Client: How does an antibody grip a site that mixes positively charged side chains with hydrophobic patches and exposed backbone? My target is the HMA domain-containing protein from Bacteroides graminisolvens.

Target sequence: MKKVFLMLTIVAFSSVVVNAQSHVGHHATTTQKAKTSSTHAMLGVQGNCDMCKARNEKAALGVKGVSSAMWEAKDQKLHVNYNASVTNLSAISKAIAKVGHDTEKDKAIPEVYKALPGCCKYKK

Starting antibody Fv: VH: EVQLVESGGGLVQPGGSLRLSCAASGFTLSDNTFHWVRQAPGKGLEWVSAILGTDGVTYYADSVKGRFTISRDNSKNTLYLQMNSLRAEDTAVYYCARQNFLKDDNSIALGVWGQGTLVTVSS VL: DIQMTQSPSSLSASVGDRVTITCQASQDIKNFLNWYQQKPGKAPKLLIYDAKNLHTGVPSRFSGSGSGTDFTFTISSLQPEDIATYYCQQWFSFPFTFGQGTKVEIK

Here is the predicted structure of the unmutated complex.
């Protein structure tokens, strides 16, 4: 059995957690096929600056089942890995919209966007 | 009439704690963004902390990170600053301020200020 | 952190004089800069937002200009009630730093 375990934010890497016999990390009661693997996805997310990067990534990481999140202003994309048996891209998108950033799926809450610092004001 | 009134200042020894309150009247606290700004005696204004509107995200100056906590209780219409591990350099008048949205909905300023409350950290 | 440097630290001028205060940011902050007035023993008061816009109720003798890193605040004709300390503040990114202040006095 070969492990393929990789977490790299710039390139779409998949991580596969190889289940072993350890009882601590492996209450592997999950019916698991692909469900023990991370799903990698990209989501369009608007922003300008390093504060936007921090806000977008923190919001995504705050969703149960998300294992990594990387947003770059250059491409306006959030690269995310998550457990598809726990969450989905729509839930991640809504969490980001709640902290004031438009995604390709959801609009930012206007009052949250208005309260963002000047470097986060991406709308024209 | 829109007002902010700070309280809870006083004399405290180094290493001690205080909780400042900022009571709002004439508007409800919910969804507004608030700031704490301090001014040491004879010195300039120093930004301390903010709590953003509906998402409740908080920010702190490096000088107070890990020691101060901004919070609010909407049921009491009151903003708080919990100050722990106080140092002599924390001696200042502490102002709370409401972030206003101006003619441009995206413009930000501190438009409503309290009168301030004095914190003295001294042996 | 974005540092805001005001000049001068203090000035003394006669009633009717034109007063100019400068504020320099350590990086480009676009127009995300406000000016506040603080009279002795009082809380600060907003005068100008977004570098150049007068806040409601502020007399027209106050003005602001600039963008990027260099900003100017002007009182076209100093009045006795303008004795105060003036602060710039950037709101480009947290922490929303203030300049060190400029104390304005009457000769």

Consultant: It has to cover the greasy surface while giving polar groups partners to replace the water they lose. All structures and outcomes here are computed from models of the interface, not measured. Numbering is sequential along each chain. I label binder residues heavy or light, and each variant is built on the baseline, the best design so far.

Client: Do heavy F101E and light F96M leave binding unchanged?

Consultant: No, predicted binding falls sharply. Heavy Phe101 in CDR-H3 rests against target Lys114 and Ala115, and light Phe96 in CDR-L3 against target Pro117. The variant has no reliable pose, so its contacts cannot explain the loss.

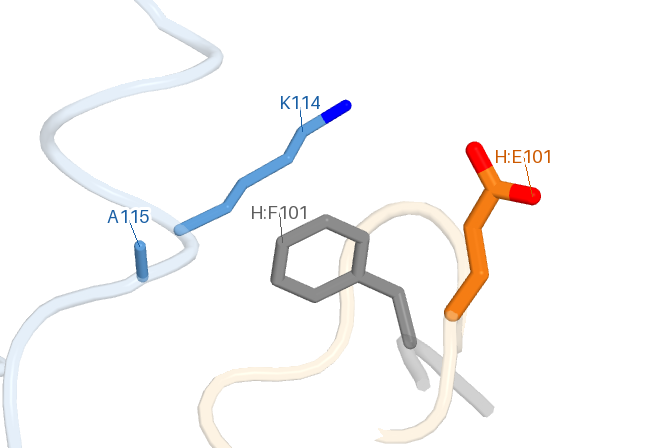
Heavy F101E is overlaid on the baseline pose, with the old side chain gray, the new one orange, and target Lys114 and Ala115 blue. Only one of the repeated predictions is pictured each time, with dashes for its possible hydrogen bonds; the text counts only contacts that most of the models share.

Client: Do heavy D55N and I108D make the antibody bind better?

Consultant: No, it is predicted to bind far worse. Heavy Asp55 in CDR-H2 only grazes the target, while heavy Ile108 in CDR-H3 lies against target Ala115. Burying a charge there could be costly, but the new contacts are uncertain.

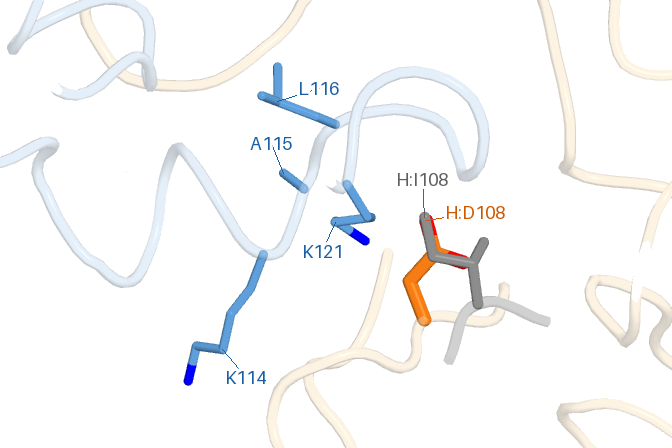
Heavy I108D is shown with target Lys114, Ala115, Leu116 and Lys121.

Client: Predict the consequence of heavy T54L, Y59K and I108V with light F94I.

Consultant: Probably much weaker engagement, with no dependable pose. In the baseline, heavy Tyr59 in CDR-H2 hydrogen-bonds to target Arg55 and joins light Phe94 in covering target Met51. A lysine might repel that arginine, though any of these edits could contribute.

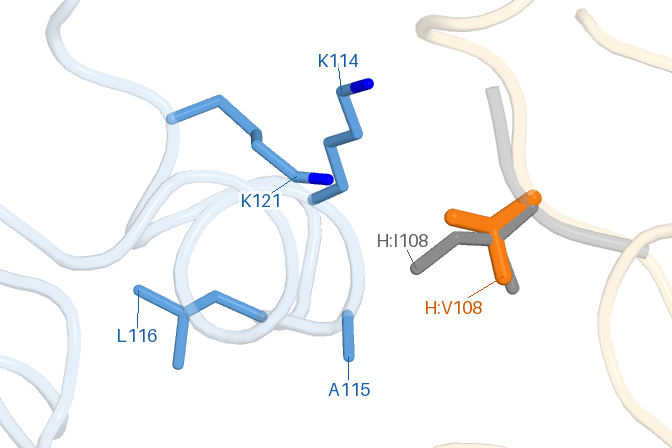
Heavy I108V is overlaid on the baseline pose near target Ala115 and Leu116.

Client: Is binding unchanged by heavy N106G and light F94L?

Consultant: No, modelled binding drops steeply. Heavy Asn106 in CDR-H3 makes a backbone hydrogen bond with target Lys121, and light Phe94 covers target Met51 and Pro117. Leucine may replace a flat ring poorly, but the variant cannot be placed with confidence.

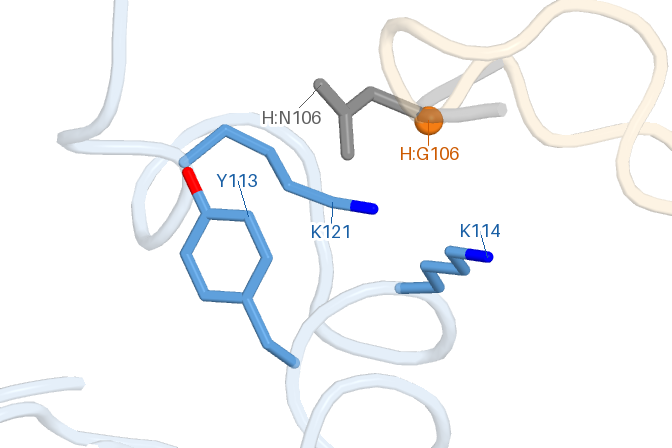
Heavy N106G is overlaid on the baseline pose near target Tyr113, Lys114 and Lys121.

Client: Quick question: do light F92V and F94W improve binding?

Consultant: No, computed binding is far worse, and the pose is unsettled. Light Phe92 in CDR-L3 leans on target Cys119 and bonds backbone to backbone with target Gly118 and Cys119. Valine offers less surface, and tryptophan may be too bulky at light 94.

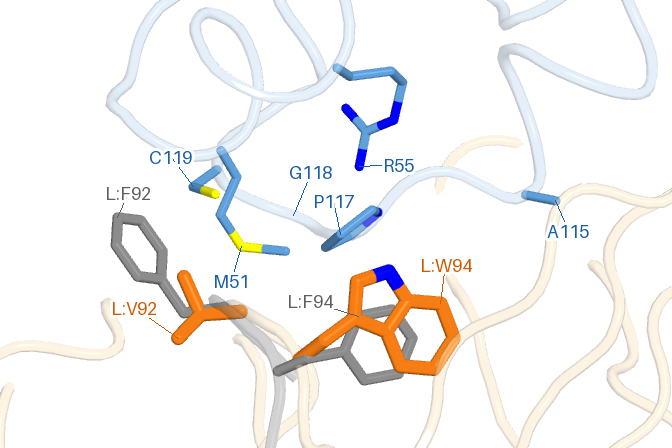
Light F92V and F94W are shown with target Met51, Pro117, Gly118 and Cys119.

Client: What do you predict for heavy Y59M and F101Y with light F92I and F94L?

Consultant: Probably weaker engagement. The rings that meet target Met51, Pro117 and Cys119 here become aliphatic, and methionine lacks the hydroxyl of heavy Tyr59. Without a trustworthy pose, the cause stays open.

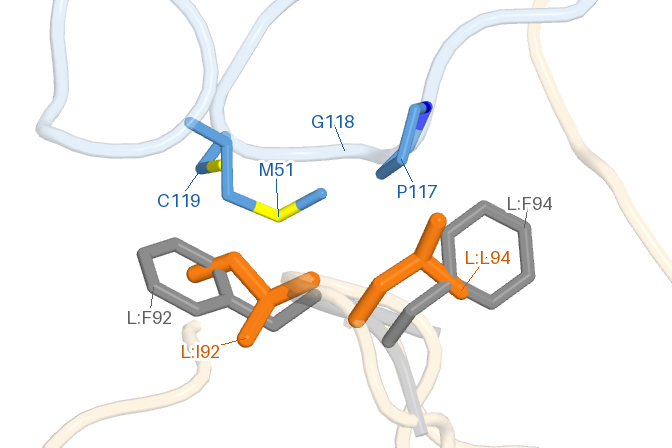
Light F92I and F94L are shown with target Met51, Pro117, Gly118 and Cys119.

Client: Do heavy F101M and D105F leave binding as it is?

Consultant: No, predicted binding is much weaker. Both original CDR-H3 residues touch target Lys114, and heavy Asp105 forms a salt bridge with it. Phenylalanine cannot supply that charge, a plausible cost, although the new arrangement is unresolved.

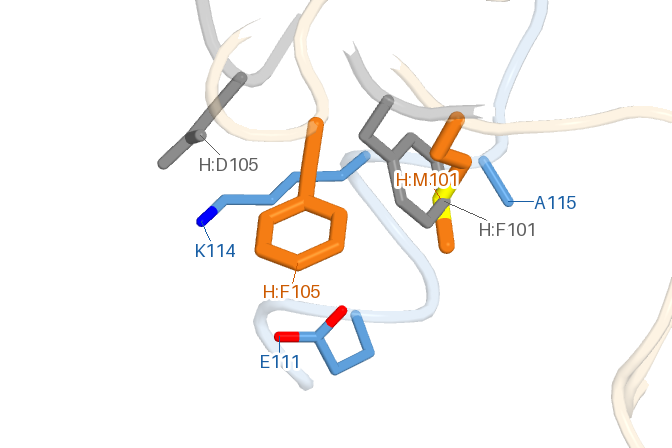
Heavy F101M and D105F are shown with target Glu111, Lys114 and Ala115.

Client: Does it bind better with heavy V57Q, F101E and N106Q plus light F32Y?

Consultant: Yes, predicted binding rises greatly, and this becomes the baseline. Heavy Val57 in CDR-H2 has no lasting contact, whereas glutamine hydrogen-bonds to target Arg55 and the backbone of target Val99. Heavy Gln106 keeps the backbone bond with target Lys121 and adds a hydrogen bond to target Tyr113. It and light Tyr32 in CDR-L1 both reach target Lys124, while heavy Leu52 settles against target Ala115.

Longer polar side chains seem to find partners that the originals miss. Heavy Glu101 loses the ring's contacts, so it may simply be carried along.

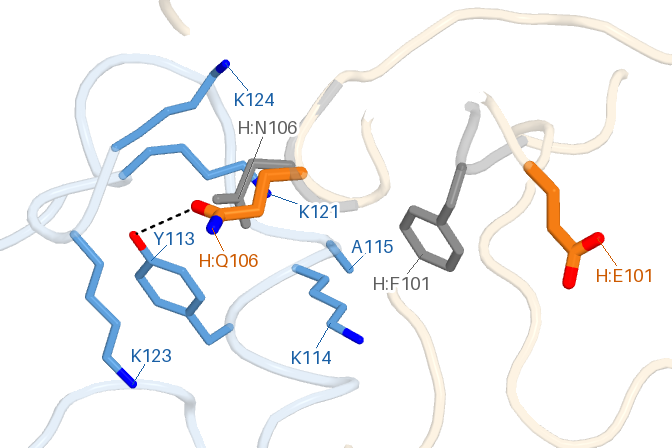
Heavy N106Q and F101E are shown with target Tyr113, Lys114, Ala115, Lys121 and Lys124.

Client: Predict the effect of heavy D105V and Q106W on engagement.

Consultant: Probably far weaker. Valine cannot keep the salt bridge to target Lys114, and tryptophan may not fit where glutamine meets target Tyr113, Lys121 and Lys124. No reliable pose supports either inference.

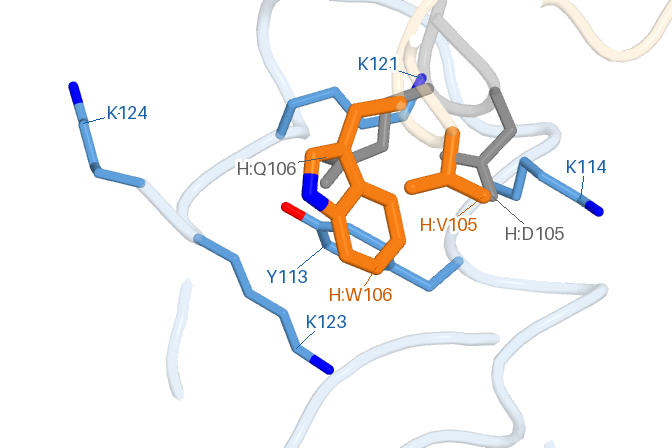
Heavy Q106W and D105V are shown with target Tyr113, Lys114, Lys121 and Lys124.

Client: Is binding the same after heavy T54F, Q106W and I108V with light F94K?

Consultant: No, it is expected to fall a long way, and the placement is uncertain. Heavy Thr54 and Ile108 only brush the target in the baseline. Light Lys94 would bring charge to the hydrophobic target pair Met51 and Pro117, one possible cause among several.

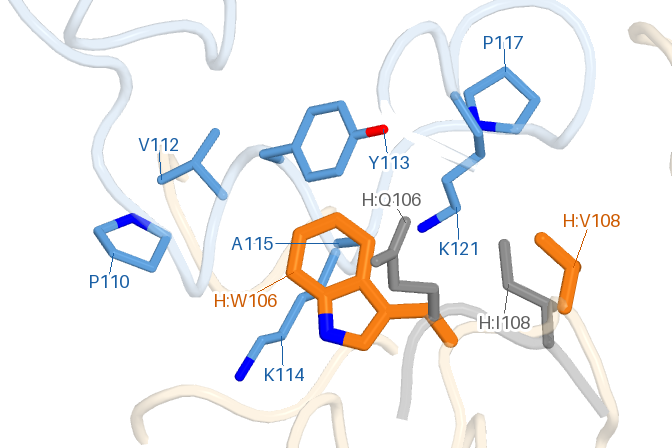
Heavy Q106W and I108V are overlaid on the baseline pose near target Tyr113, Ala115 and Lys121.

Client: Do heavy D55I and Q57E strengthen binding?

Consultant: Yes, modelled binding goes up, and both edits enter the baseline. Heavy Asp55 touches target Val112, while isoleucine spans target Val99 and Val112, a natural hydrophobic match. Heavy Glu57 trades glutamine's hydrogen bonds for a salt bridge with target Arg55. Either edit could drive the gain.

Elsewhere, heavy Gln99 bonds to the backbone of target Ala115, and heavy Glu101 meets target Lys114. Heavy Gln106 loses its bond to target Tyr113 and moves its backbone bond to target Lys124.

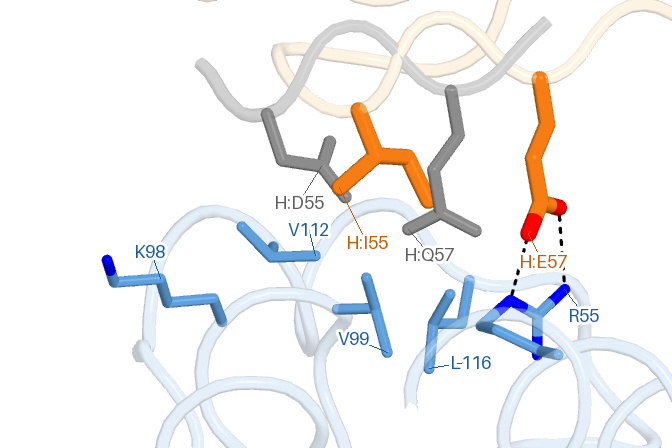
Heavy D55I and Q57E are shown with target Arg55, Val99 and Val112.

Client: What should follow from heavy L52I, D105G and I108V with light F94R?

Consultant: Probably much weaker engagement. Light Arg94 still touches target Pro117 but leaves target Met51 and sits near target Arg55, which loses its salt bridge to heavy Glu57. Heavy Gly105 gives up the bridge to target Lys114. These electrostatic costs appear to outweigh the new packing of heavy Ile52 against target Val112 and Ala115.

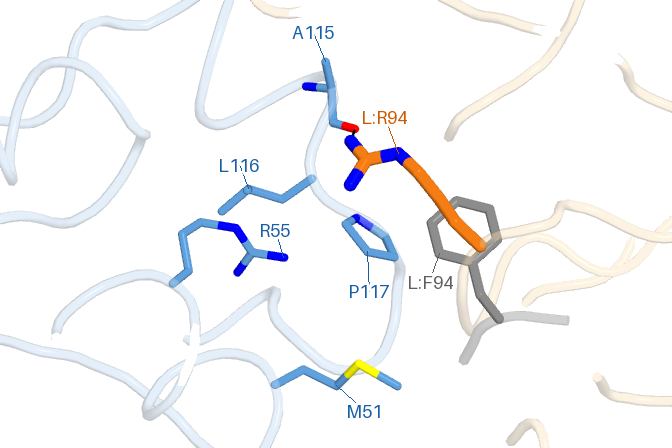
Light F94R is shown with target Met51, Arg55, Ala115 and Pro117.

Client: Do heavy L52V and light F94L leave binding unchanged?

Consultant: No, computed binding drops sharply. Heavy Val52 in CDR-H2 gains packing against target Val112 and Ala115, and light Leu94 keeps the ring's partners. However, the pose shifts: heavy Ile55 leaves target Val99, and heavy Tyr59 and Gln99 lose their hydrogen bonds. Smaller side chains may seat the antibody differently, at a cost elsewhere.

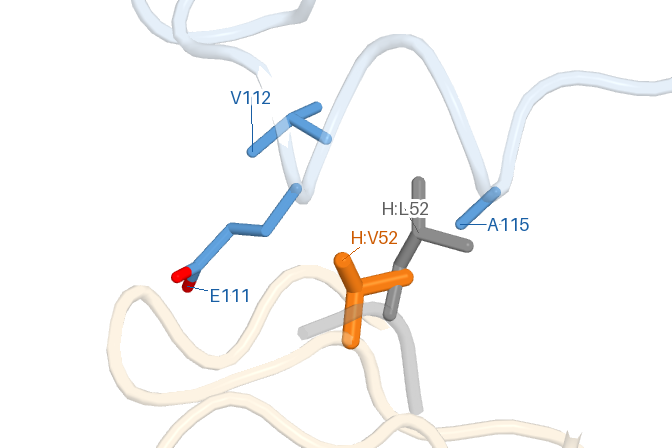
Heavy L52V is shown near target Glu111, Val112 and Ala115, with the old binder laid onto the new pose.

Client: Is binding better with heavy E101K and D105G plus light D50N and F92S?

Consultant: No, it is predicted to be worse. Heavy Lys101 finds a salt bridge with target Glu111, but the bridge from heavy Asp105 to target Lys114 disappears, as does packing around target Lys124. Light Ser92 keeps the backbone bonds but not the ring's contact with target Cys119, so those bonds evidently do not require phenylalanine.

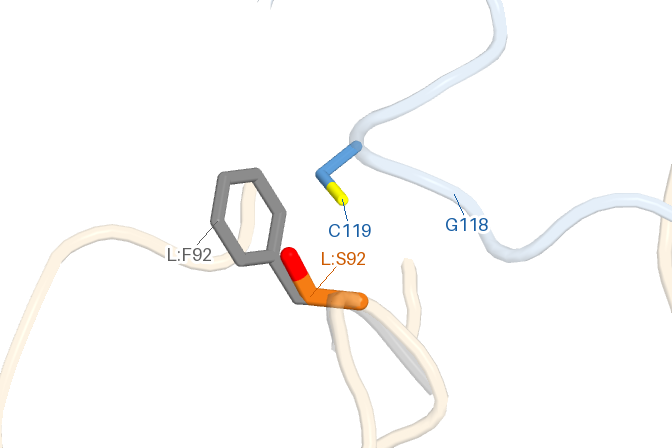
Light F92S is shown with target Gly118 and Cys119.

Client: Predict the consequence of heavy Q106V and light D50Y.

Consultant: Probably no real change in engagement, so the baseline stays. Heavy Val106 makes its backbone bond with target Lys121 instead of Lys124. Light Asp50 in CDR-L2 only skims target Lys124, and tyrosine finds no stable partner. Some packing against target Val112 and Lys124 goes, and the contacts do not explain why that costs so little.

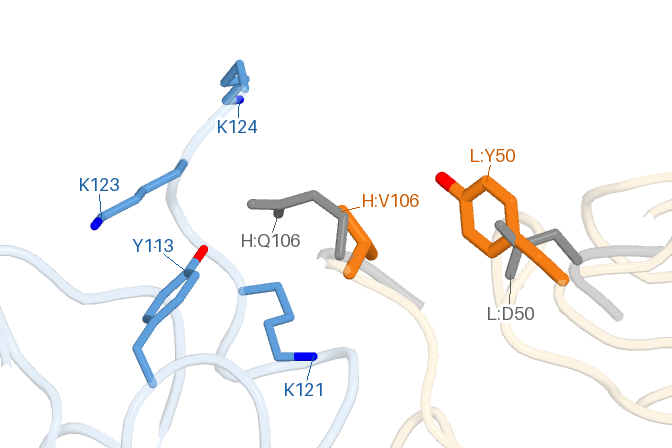
Heavy Q106V and light D50Y are shown with target Tyr113, Lys121 and Lys124.

Client: Does binding stay the same with heavy Q106G and light F94Y?

Consultant: No, predicted binding goes up, making this the baseline. Light Tyr94 keeps a ring over target Met51 and Pro117. Heavy Gly106 makes a backbone bond with target Lys121, while heavy Asp105 stops resting on target Lys114 and forms a salt bridge with target Lys124.

Removing the glutamine side chain may make room for that bridge, though neither edit is tested alone. Glycine here also appears in the losing variant with light F94L, so its surroundings seem to matter.

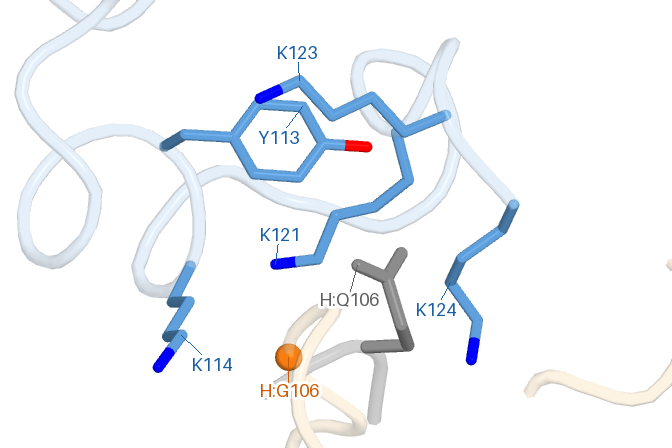
Heavy Q106G is shown with target Lys114, Lys121 and Lys124.

Client: Do heavy Y59R and S107T with light Y32F and Y94E improve binding?

Consultant: No, modelled binding is far worse. Heavy Arg59 replaces a hydrogen bond to target Arg55 with a nearby like charge, and the salt bridge from heavy Glu57 is lost, plausibly through that repulsion. Light Phe32 and heavy Thr107 no longer reach target Lys124. Light Glu94 still touches target Met51 and Pro117, but a carboxylate probably suits them poorly.

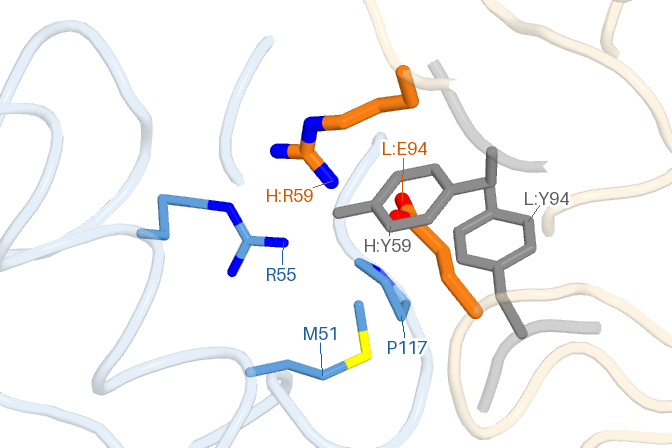
Light Y94E and heavy Y59R are shown with target Met51, Arg55 and Pro117.

Client: Which design comes out best overall?

Consultant: The one carrying heavy D55I, V57E, F101E and N106G with light F32Y and F94Y. It is predicted to bind far better than the start, with a confidently modelled interface.

Its sequence: VH: EVQLVESGGGLVQPGGSLRLSCAASGFTLSDNTFHWVRQAPGKGLEWVSAILGTIGETYYADSVKGRFTISRDNSKNTLYLQMNSLRAEDTAVYYCARQNELKDDGSIALGVWGQGTLVTVSS VL: DIQMTQSPSSLSASVGDRVTITCQASQDIKNYLNWYQQKPGKAPKLLIYDAKNLHTGVPSRFSGSGSGTDFTFTISSLQPEDIATYYCQQWFSYPFTFGQGTKVEIK

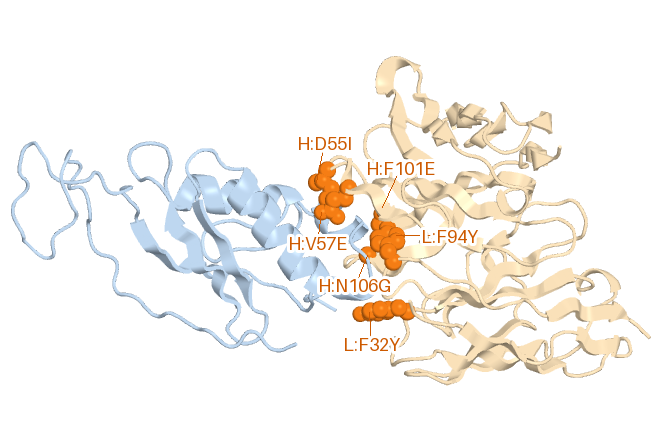
The whole final complex shows the target in pale blue and the binder in pale orange, with side chains that differ from the start as orange spheres.

Client: What does this target want from a binder?

Consultant: The predictions favor an aromatic CDR-L3. Light Trp91 and Phe92 pair with the backbone around target Gly118, light Phe96 covers target Pro117, and tyrosine or phenylalanine at light 94 spans target Met51 and Pro117. In CDR-H2, they favor hydrophobic heavy Ile55 against target Val99 and Val112, with acidic heavy Glu57 and hydrogen-bonding heavy Tyr59 holding target Arg55.

Near target Lys124, they favor an acid at heavy 105 and tyrosine at light 32. Heavy Gln99 and Glu101 tend the stretch at target Lys114 and Ala115, while heavy 106 can be as small as glycine and still make its backbone bond.

Because the edits come in groups, each preference is an inference. The predictions argue against positive charge near target Arg55, removing the acid at heavy 105, tryptophan at heavy 106, and charged, aliphatic or oversized side chains at light 94.